The target was a histidine kinase from Pseudomonadota, possibly a single domain of it, with the sequence: MQLDLALLSELQEVMDDEFVELIETYIDDSTLRLAQVKDAVERGDGVGLRQSAHSMKGSSSNIGATSLAEILKLLEAAGMHNNLSEAQGLMDAVCAEHFHVCEALKKLYLGT

The starting design was a 63-residue minibinder: MKEVKEFFKESREKFKKIYENGLYNGSSPEYRQFLRDFFSFRRNAPEDVKKEFLQFFLDLGSD

Predicted complex (target, then binder):
């Protein structure tokens, strides 16, 4: 699990008491996006996979989840090339990394 | 209304320039100023659109 703590610290400083709301929004948004990635892979929808992975990659990069963003970059490419076998092989990794990112964010910023 | 729609359009253009110039990182004064302007504007926005700002910010990374 890799979080860019310097980036997160900067966001926290700028946002003050709104930072927790951003973290909560990211967790909800990324959970929805990951479900879209799973659905696209299950349905064999390369376009949907590319689009959902691209979106989740972008928001993950914005909050400093760099390892998760790298896995999503591979999923985006798999969607672009309609390589569903490669995408299926990445699903365990992307789900595990997303879980670890969300648990880290909760522990660091939400008091769980 | 000019304020929110125009602000989002301007913010996307500013972010695009920051990204294209390789300044999209936490140590960049340009990116730090972008963050300060964006979230300062959000603080003064009507309550019913404040969540849209968070989603817009997260979506900027998709470009």
């Amino acid at each position: 699990m890799q979080l860019d703590l310097a980036l997160l610290s900067e966001l926290q400083e700028v946002m003050d008491d709104e930072f927790v709301e951003l973290i909560e929004t990211y967790i909800d948004d990324s959970t929805l996006r990951l479900a879209q990635v799973k659905d696209a892979v299950e349905r064999g929808d390369g376009v949907g996979l590319r689009q959902s992975a691209h979106s989740m990659k972008g928001s993950s990069s914005n909050i400093g989840a760099t390892s998760l963003a790298e896995i999503l970059k591979l999923l985006e490419a798999a969607g672009m090339h309609n390589n569903l076998s490669e995408a299926q092989g990445l699903m365990d990794a992307v789900c595990a990394e997303h879980f670890h990112v969300c648990e880290a964010l909760k522990k660091l910023y939400l008091g769980t | 209304m000019k304020e929110v729609k125009e602000f989002f359009k301007e913010s996307r253009e500013k972010f695009k320039k920051i990204y294209e110039n390789g300044l999209y990182n936490g140590s960049s004064p340009e990116y730090r100023q972008f963050l300060r302007d964006f979230f300062s504007f959000r603080r003064n926005a009507p309550e019913d659109v404040k969540k849209e700002f968070l989603q817009f910010f997260l979506d900027l990374g998709s470009d």

The site lay across target helices, with a nonpolar patch (L11, V14, M15, L22 and Y26) bordered by acidic residues (E10, E18, E21 and D29) and polar ones (H54, S55, S59 and N62). The binder met it mainly through its second and third helices. All structures and binding effects described here were predicted by computation, and none was measured in a laboratory. Each mutation was made in the binder, on the running best, and was carried forward only if it improved the prediction.

## Mutant 1: F39→S

Binder F39, in the second helix, rested against target M15. Replacing it with serine was predicted to destabilize the complex. S39 only grazed target V14, M15 and E18, and binder R43 lost its salt bridge to target E18. A small polar side chain probably covered this greasy surface poorly.

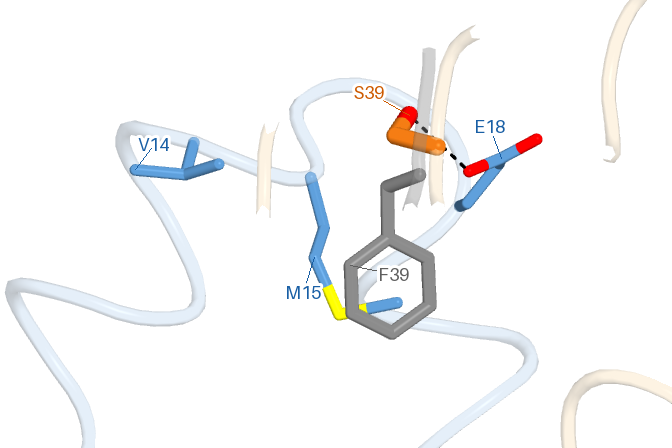
F39→S beside target V14, M15 and E18, with the old side chain in gray, the new one in orange and target residues in blue. Throughout, dashed lines are the polar contacts of just the one model drawn; the text follows the consensus of the predictions, so the two can differ.

## Mutant 2: L35→M

Methionine replaced binder L35, which lay against target L11 and V14 from the second helix. Predicted binding was essentially unchanged. M35 kept those contacts and reached target E10, while binder L58 gained a backbone hydrogen bond to target N62. Either nonpolar side chain appeared adequate.

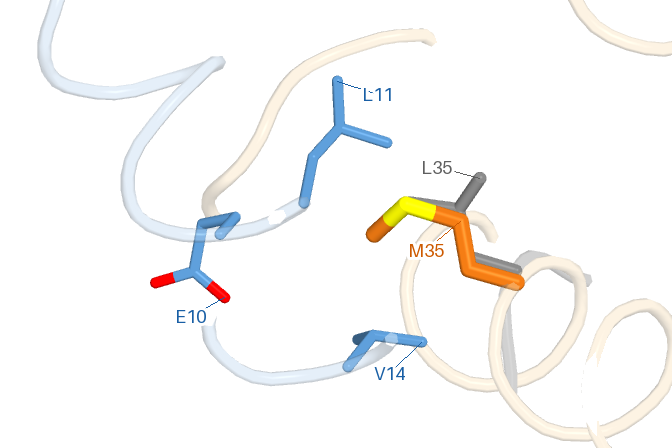
L35→M with target E10, L11 and V14.

## Mutant 3: R42→L

In the second helix, binder R42 formed salt bridges with target E18 and E21. The leucine mutant was less likely to bind, by the model. L42 touched target E18 without pairing with its charge, and binder K50 replaced R43 as a partner for that glutamate. This acidic edge probably favored a positive charge at position 42.

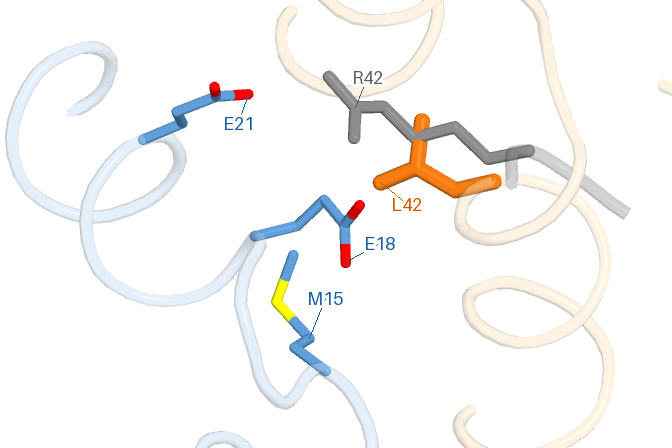
R42→L with target M15, E18 and E21.

## Mutant 4: F39→Y

Tyrosine added a hydroxyl to binder F39, the ring contacting target M15. This mutant was predicted to bind worse. Y39 met target V14 and M15, but binder R43 lost its bridge to target E18, and binder L54 lost contact with target T25. As with serine, a polar group may have suited the nonpolar patch poorly.

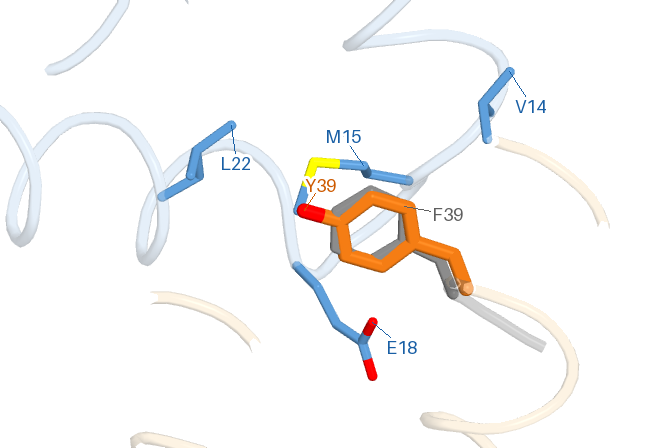
F39→Y among target V14, M15, E18 and L22.

## Mutant 5: L54→W

Binder L54, in the third helix, sat against target E21, L22 and T25. Tryptophan here was predicted to destabilize the complex. W54 retained those neighbors and added target M15 and E18, so the contacts alone did not explain the result. The ring may have been too bulky to fit comfortably.

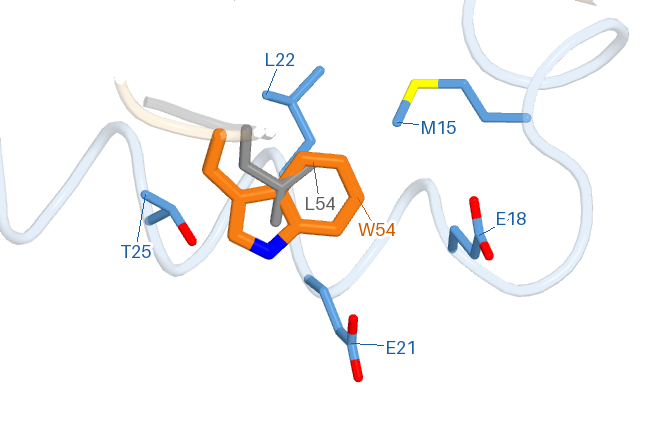
L54→W with target M15, E18, E21, L22 and T25.

## Mutant 6: Q55→R

Arginine replaced binder Q55, a third-helix residue hydrogen-bonded to target D29. The modelled complex was about as stable as before. R55 only brushed target T25 and D29 and formed no salt bridge, suggesting that the original hydrogen bond contributed little.

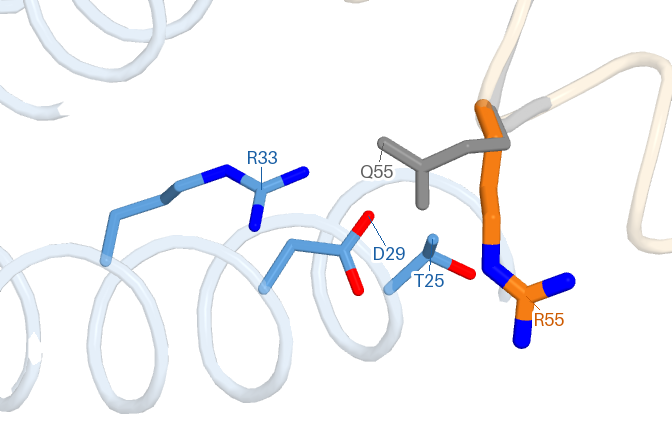
Q55→R near target T25, D29 and R33.

## Mutant 7: L54→Q

Binder L54, in contact with target E21, L22 and T25, was changed to glutamine. By the model, binding became less likely. Q54 kept only target L22, and the bridge from binder R43 to target E18 disappeared, although binder L58 gained a backbone hydrogen bond to target N62. Together with the tryptophan result, this suggested a need for a medium-sized nonpolar side chain.

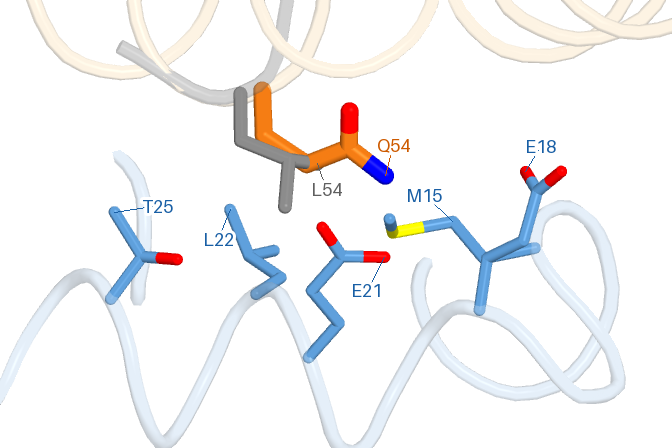
L54→Q with target M15, E18, E21, L22 and T25.

## Mutant 8: L60→M

Binder L60, in the third helix, had no lasting contact with the target. The methionine mutant was predicted to bind about equally well. M60 just skimmed target N62, so the position was probably too peripheral for this mild change to matter.

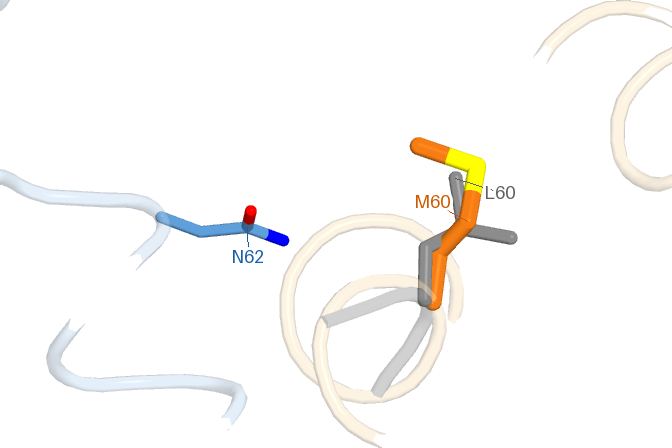
L60→M near target N62.

## Mutant 9: F39→V

Valine took the place of binder F39, the neighbor of target M15. The mutation was predicted to leave the stability of the complex much the same. V39 contacted target V14 and M15. Given the serine and tyrosine results, nonpolar character seemed more important here than size or an aromatic ring.

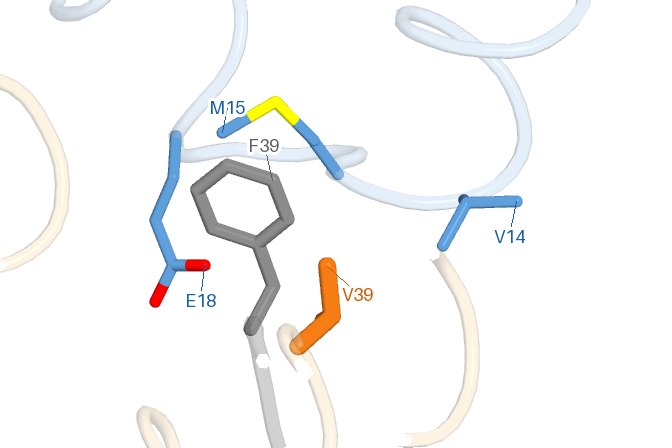
F39→V with target V14, M15 and E18.

## Mutant 10: R32→K

Binder R32, in the second helix, formed a salt bridge with target E10. Lysine made no appreciable difference to predicted binding. K32 touched that glutamate without bridging to it. Binder Y24 and Y31 gained contacts with target S61 and L7, respectively, while binder L35 lost target V14 and binder R43 lost its bridge to target E18. These shifts may have offset one another.

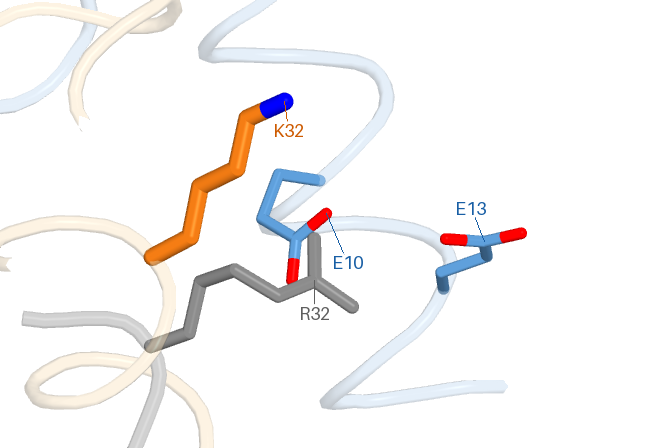
R32→K with target E10 and E13.

## Mutant 11: N25→L

Binder N25, in the loop before the second helix, made no consistent target contact. Changing it to leucine was predicted to stabilize the complex, and this mutant became the running best. L25 settled against target S61, binder F15 reached target N62, and binder L23 met target K57 and A69. Binder Y24 lost its hydrogen bond to target N62, and binder L35 and R43 lost their links to target V14 and E18, respectively. Leucine probably helped seat the loop on the target, widening the interface.

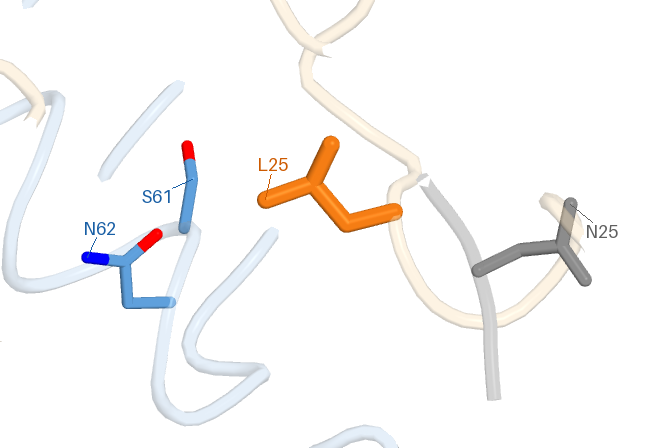
N25→L with target S61 and N62.

## Mutant 12: L58→F

In the third helix, binder L58 nestled among target L22, T25, Y26 and S59. The phenylalanine mutant was predicted to bind better and became the running best, with N25→L retained. F58 kept those neighbors, reached target I63 and made a backbone hydrogen bond to target R33. Binder L25 and Y31 gained contact with target N62, binder R32 met target L7, and binder D59 no longer lay close to the like-charged target D29. The larger ring probably filled the pocket more completely.

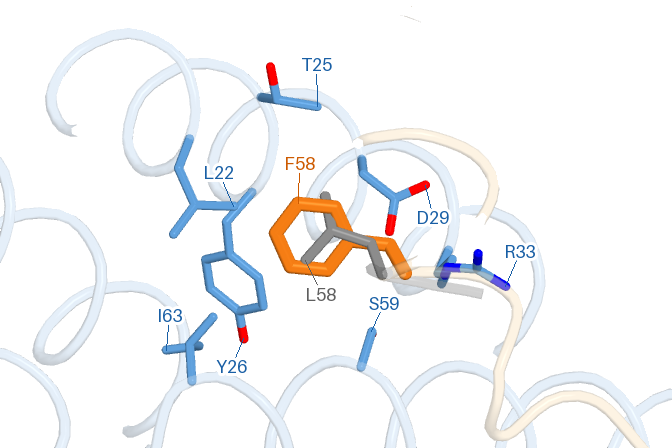
L58→F among target L22, T25, Y26, D29, R33, S59 and I63.

## Mutant 13: Q55→D

In the running best, binder Q55 no longer held any persistent target contact. With aspartate there, the design was about as likely to bind, by the model. D55 also stayed clear of the target. Tolerance of either charge suggested that this position mattered little.

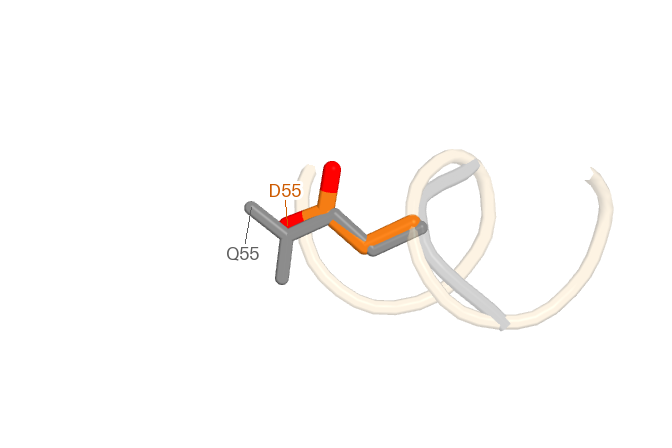
Q55→D, with no target residue close enough to be drawn.

## Mutant 14: D59→P

Proline replaced binder D59, which formed a salt bridge with target R33 near the end of the third helix. The mutation was predicted to destabilize the complex severely. P59 scarcely reached that arginine. Binder L25 and Y31 lost their packing against target N62, and binder R32 left target L7, though binder F39 gained target V14. Proline removed the charge and probably also distorted the helix beside binder F58; these effects could not be separated.

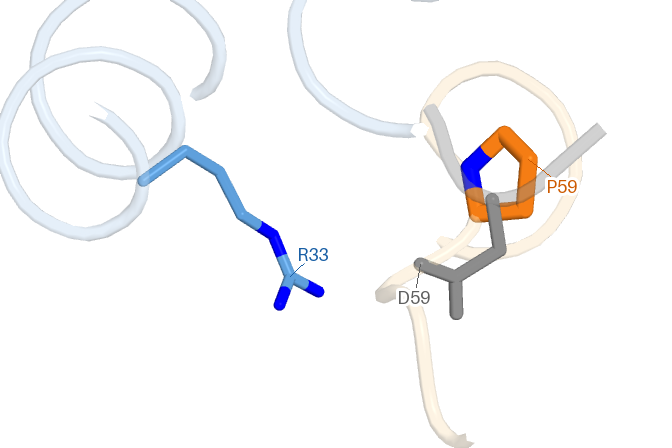
D59→P with target R33.

## Mutant 15: F57→Y

Binder F57, in the third helix, lay against target L22 and N62, with a backbone hydrogen bond to the latter. The tyrosine mutant was predicted to bind far worse. Y57 kept these contacts and added a hydrogen bond to the backbone of target N62, while binder R32 and F39 gained target A6 and V14, respectively. However, binder F15 lost target N62, and binder L23 lost target K57 and A69. Accommodating the hydroxyl may have unseated the binder's first helix and loop.

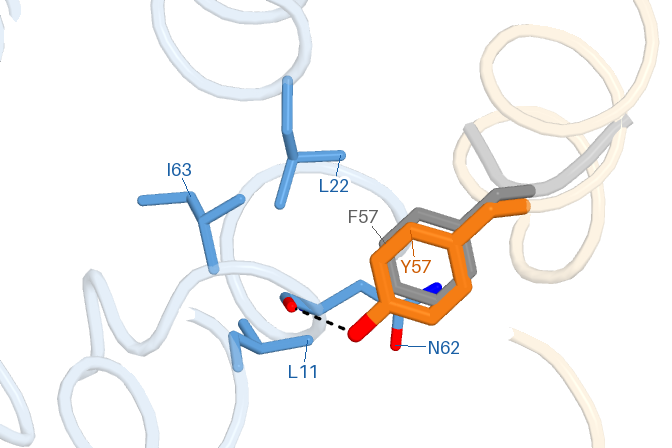
F57→Y with target L11, L22, N62 and I63.

## Mutant 16: R43→H

Binder R43, in the second helix, now bridged to target D17 and hydrogen-bonded to the backbone of target M15. Histidine left predicted binding roughly level. H43 made only glancing contact with target E18, and binder L25 lost target N62. The arginine's bonds therefore appeared dispensable.

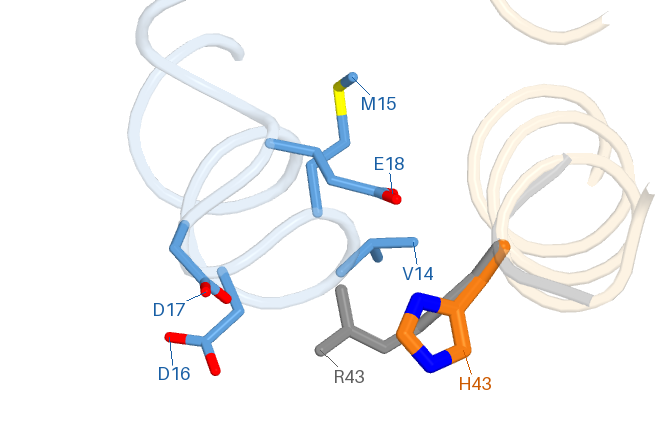
R43→H with target V14, M15, D16, D17 and E18.

## Mutant 17: R43→F

The same binder arginine, bonded to target D17 and the M15 backbone, was changed to phenylalanine. This mutant was far less likely to bind, by the model. F43 found no stable partner. Binder F15 and Y31 lost their packing against target N62, and binder L35 lost target L7, although binder S62 gained a backbone hydrogen bond to target H54. Since histidine was tolerated, losing the salt bridge was an insufficient explanation. A wholly nonpolar ring may have suited this acidic edge poorly and shifted the binder.

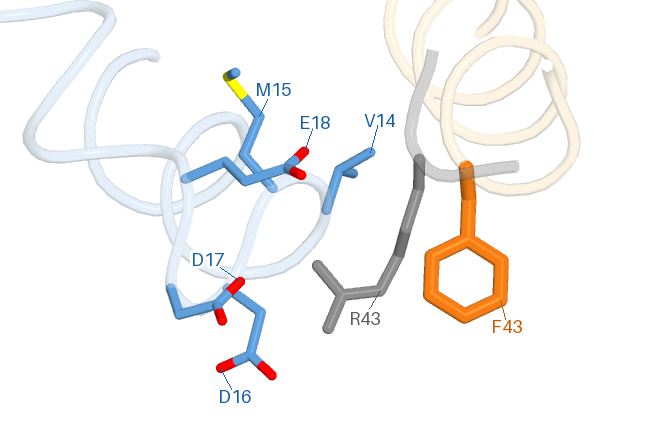
R43→F with target V14, M15, D16, D17 and E18.

## The final design and what the target favored

The overall best was mutant 12, which carried N25→L and L58→F and was predicted to bind far better than the starting design, with a confidently modelled interface. Its sequence was: MKEVKEFFKESREKFKKIYENGLYLGSSPEYRQFLRDFFSFRRNAPEDVKKEFLQFFFDLGSD

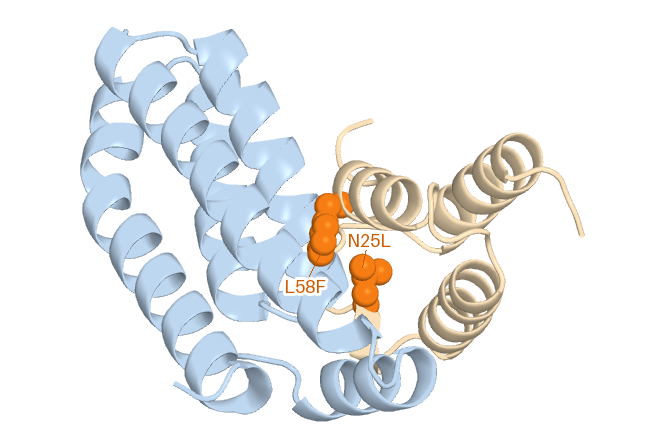
The final complex, with the target in pale blue, the binder in pale orange and the mutated side chains L25 and F58 as orange spheres.

The predictions favored a binder with a closely fitted nonpolar face: phenylalanine at 58 in the pocket lined by target L22, Y26 and I63, phenylalanine at 57, and leucine at 54. Position 39 accepted phenylalanine or valine, and 35 accepted leucine or methionine. Leucine at binder position 25 extended the interface toward target S61 and N62. At the rim, the predictions favored binder R42 opposite target E18 and E21, and binder D59 over proline opposite target R33. Binder positions 32, 55 and 60 tolerated the mutations tried.

The model disfavored hydroxyl-bearing side chains at binder positions 39 and 57, a bulky or polar residue at 54, loss of the charge at 42, phenylalanine at 43 and proline at 59. Extra local contacts alone did not ensure better predicted binding, and both retained mutations also brought other parts of the binder against the target.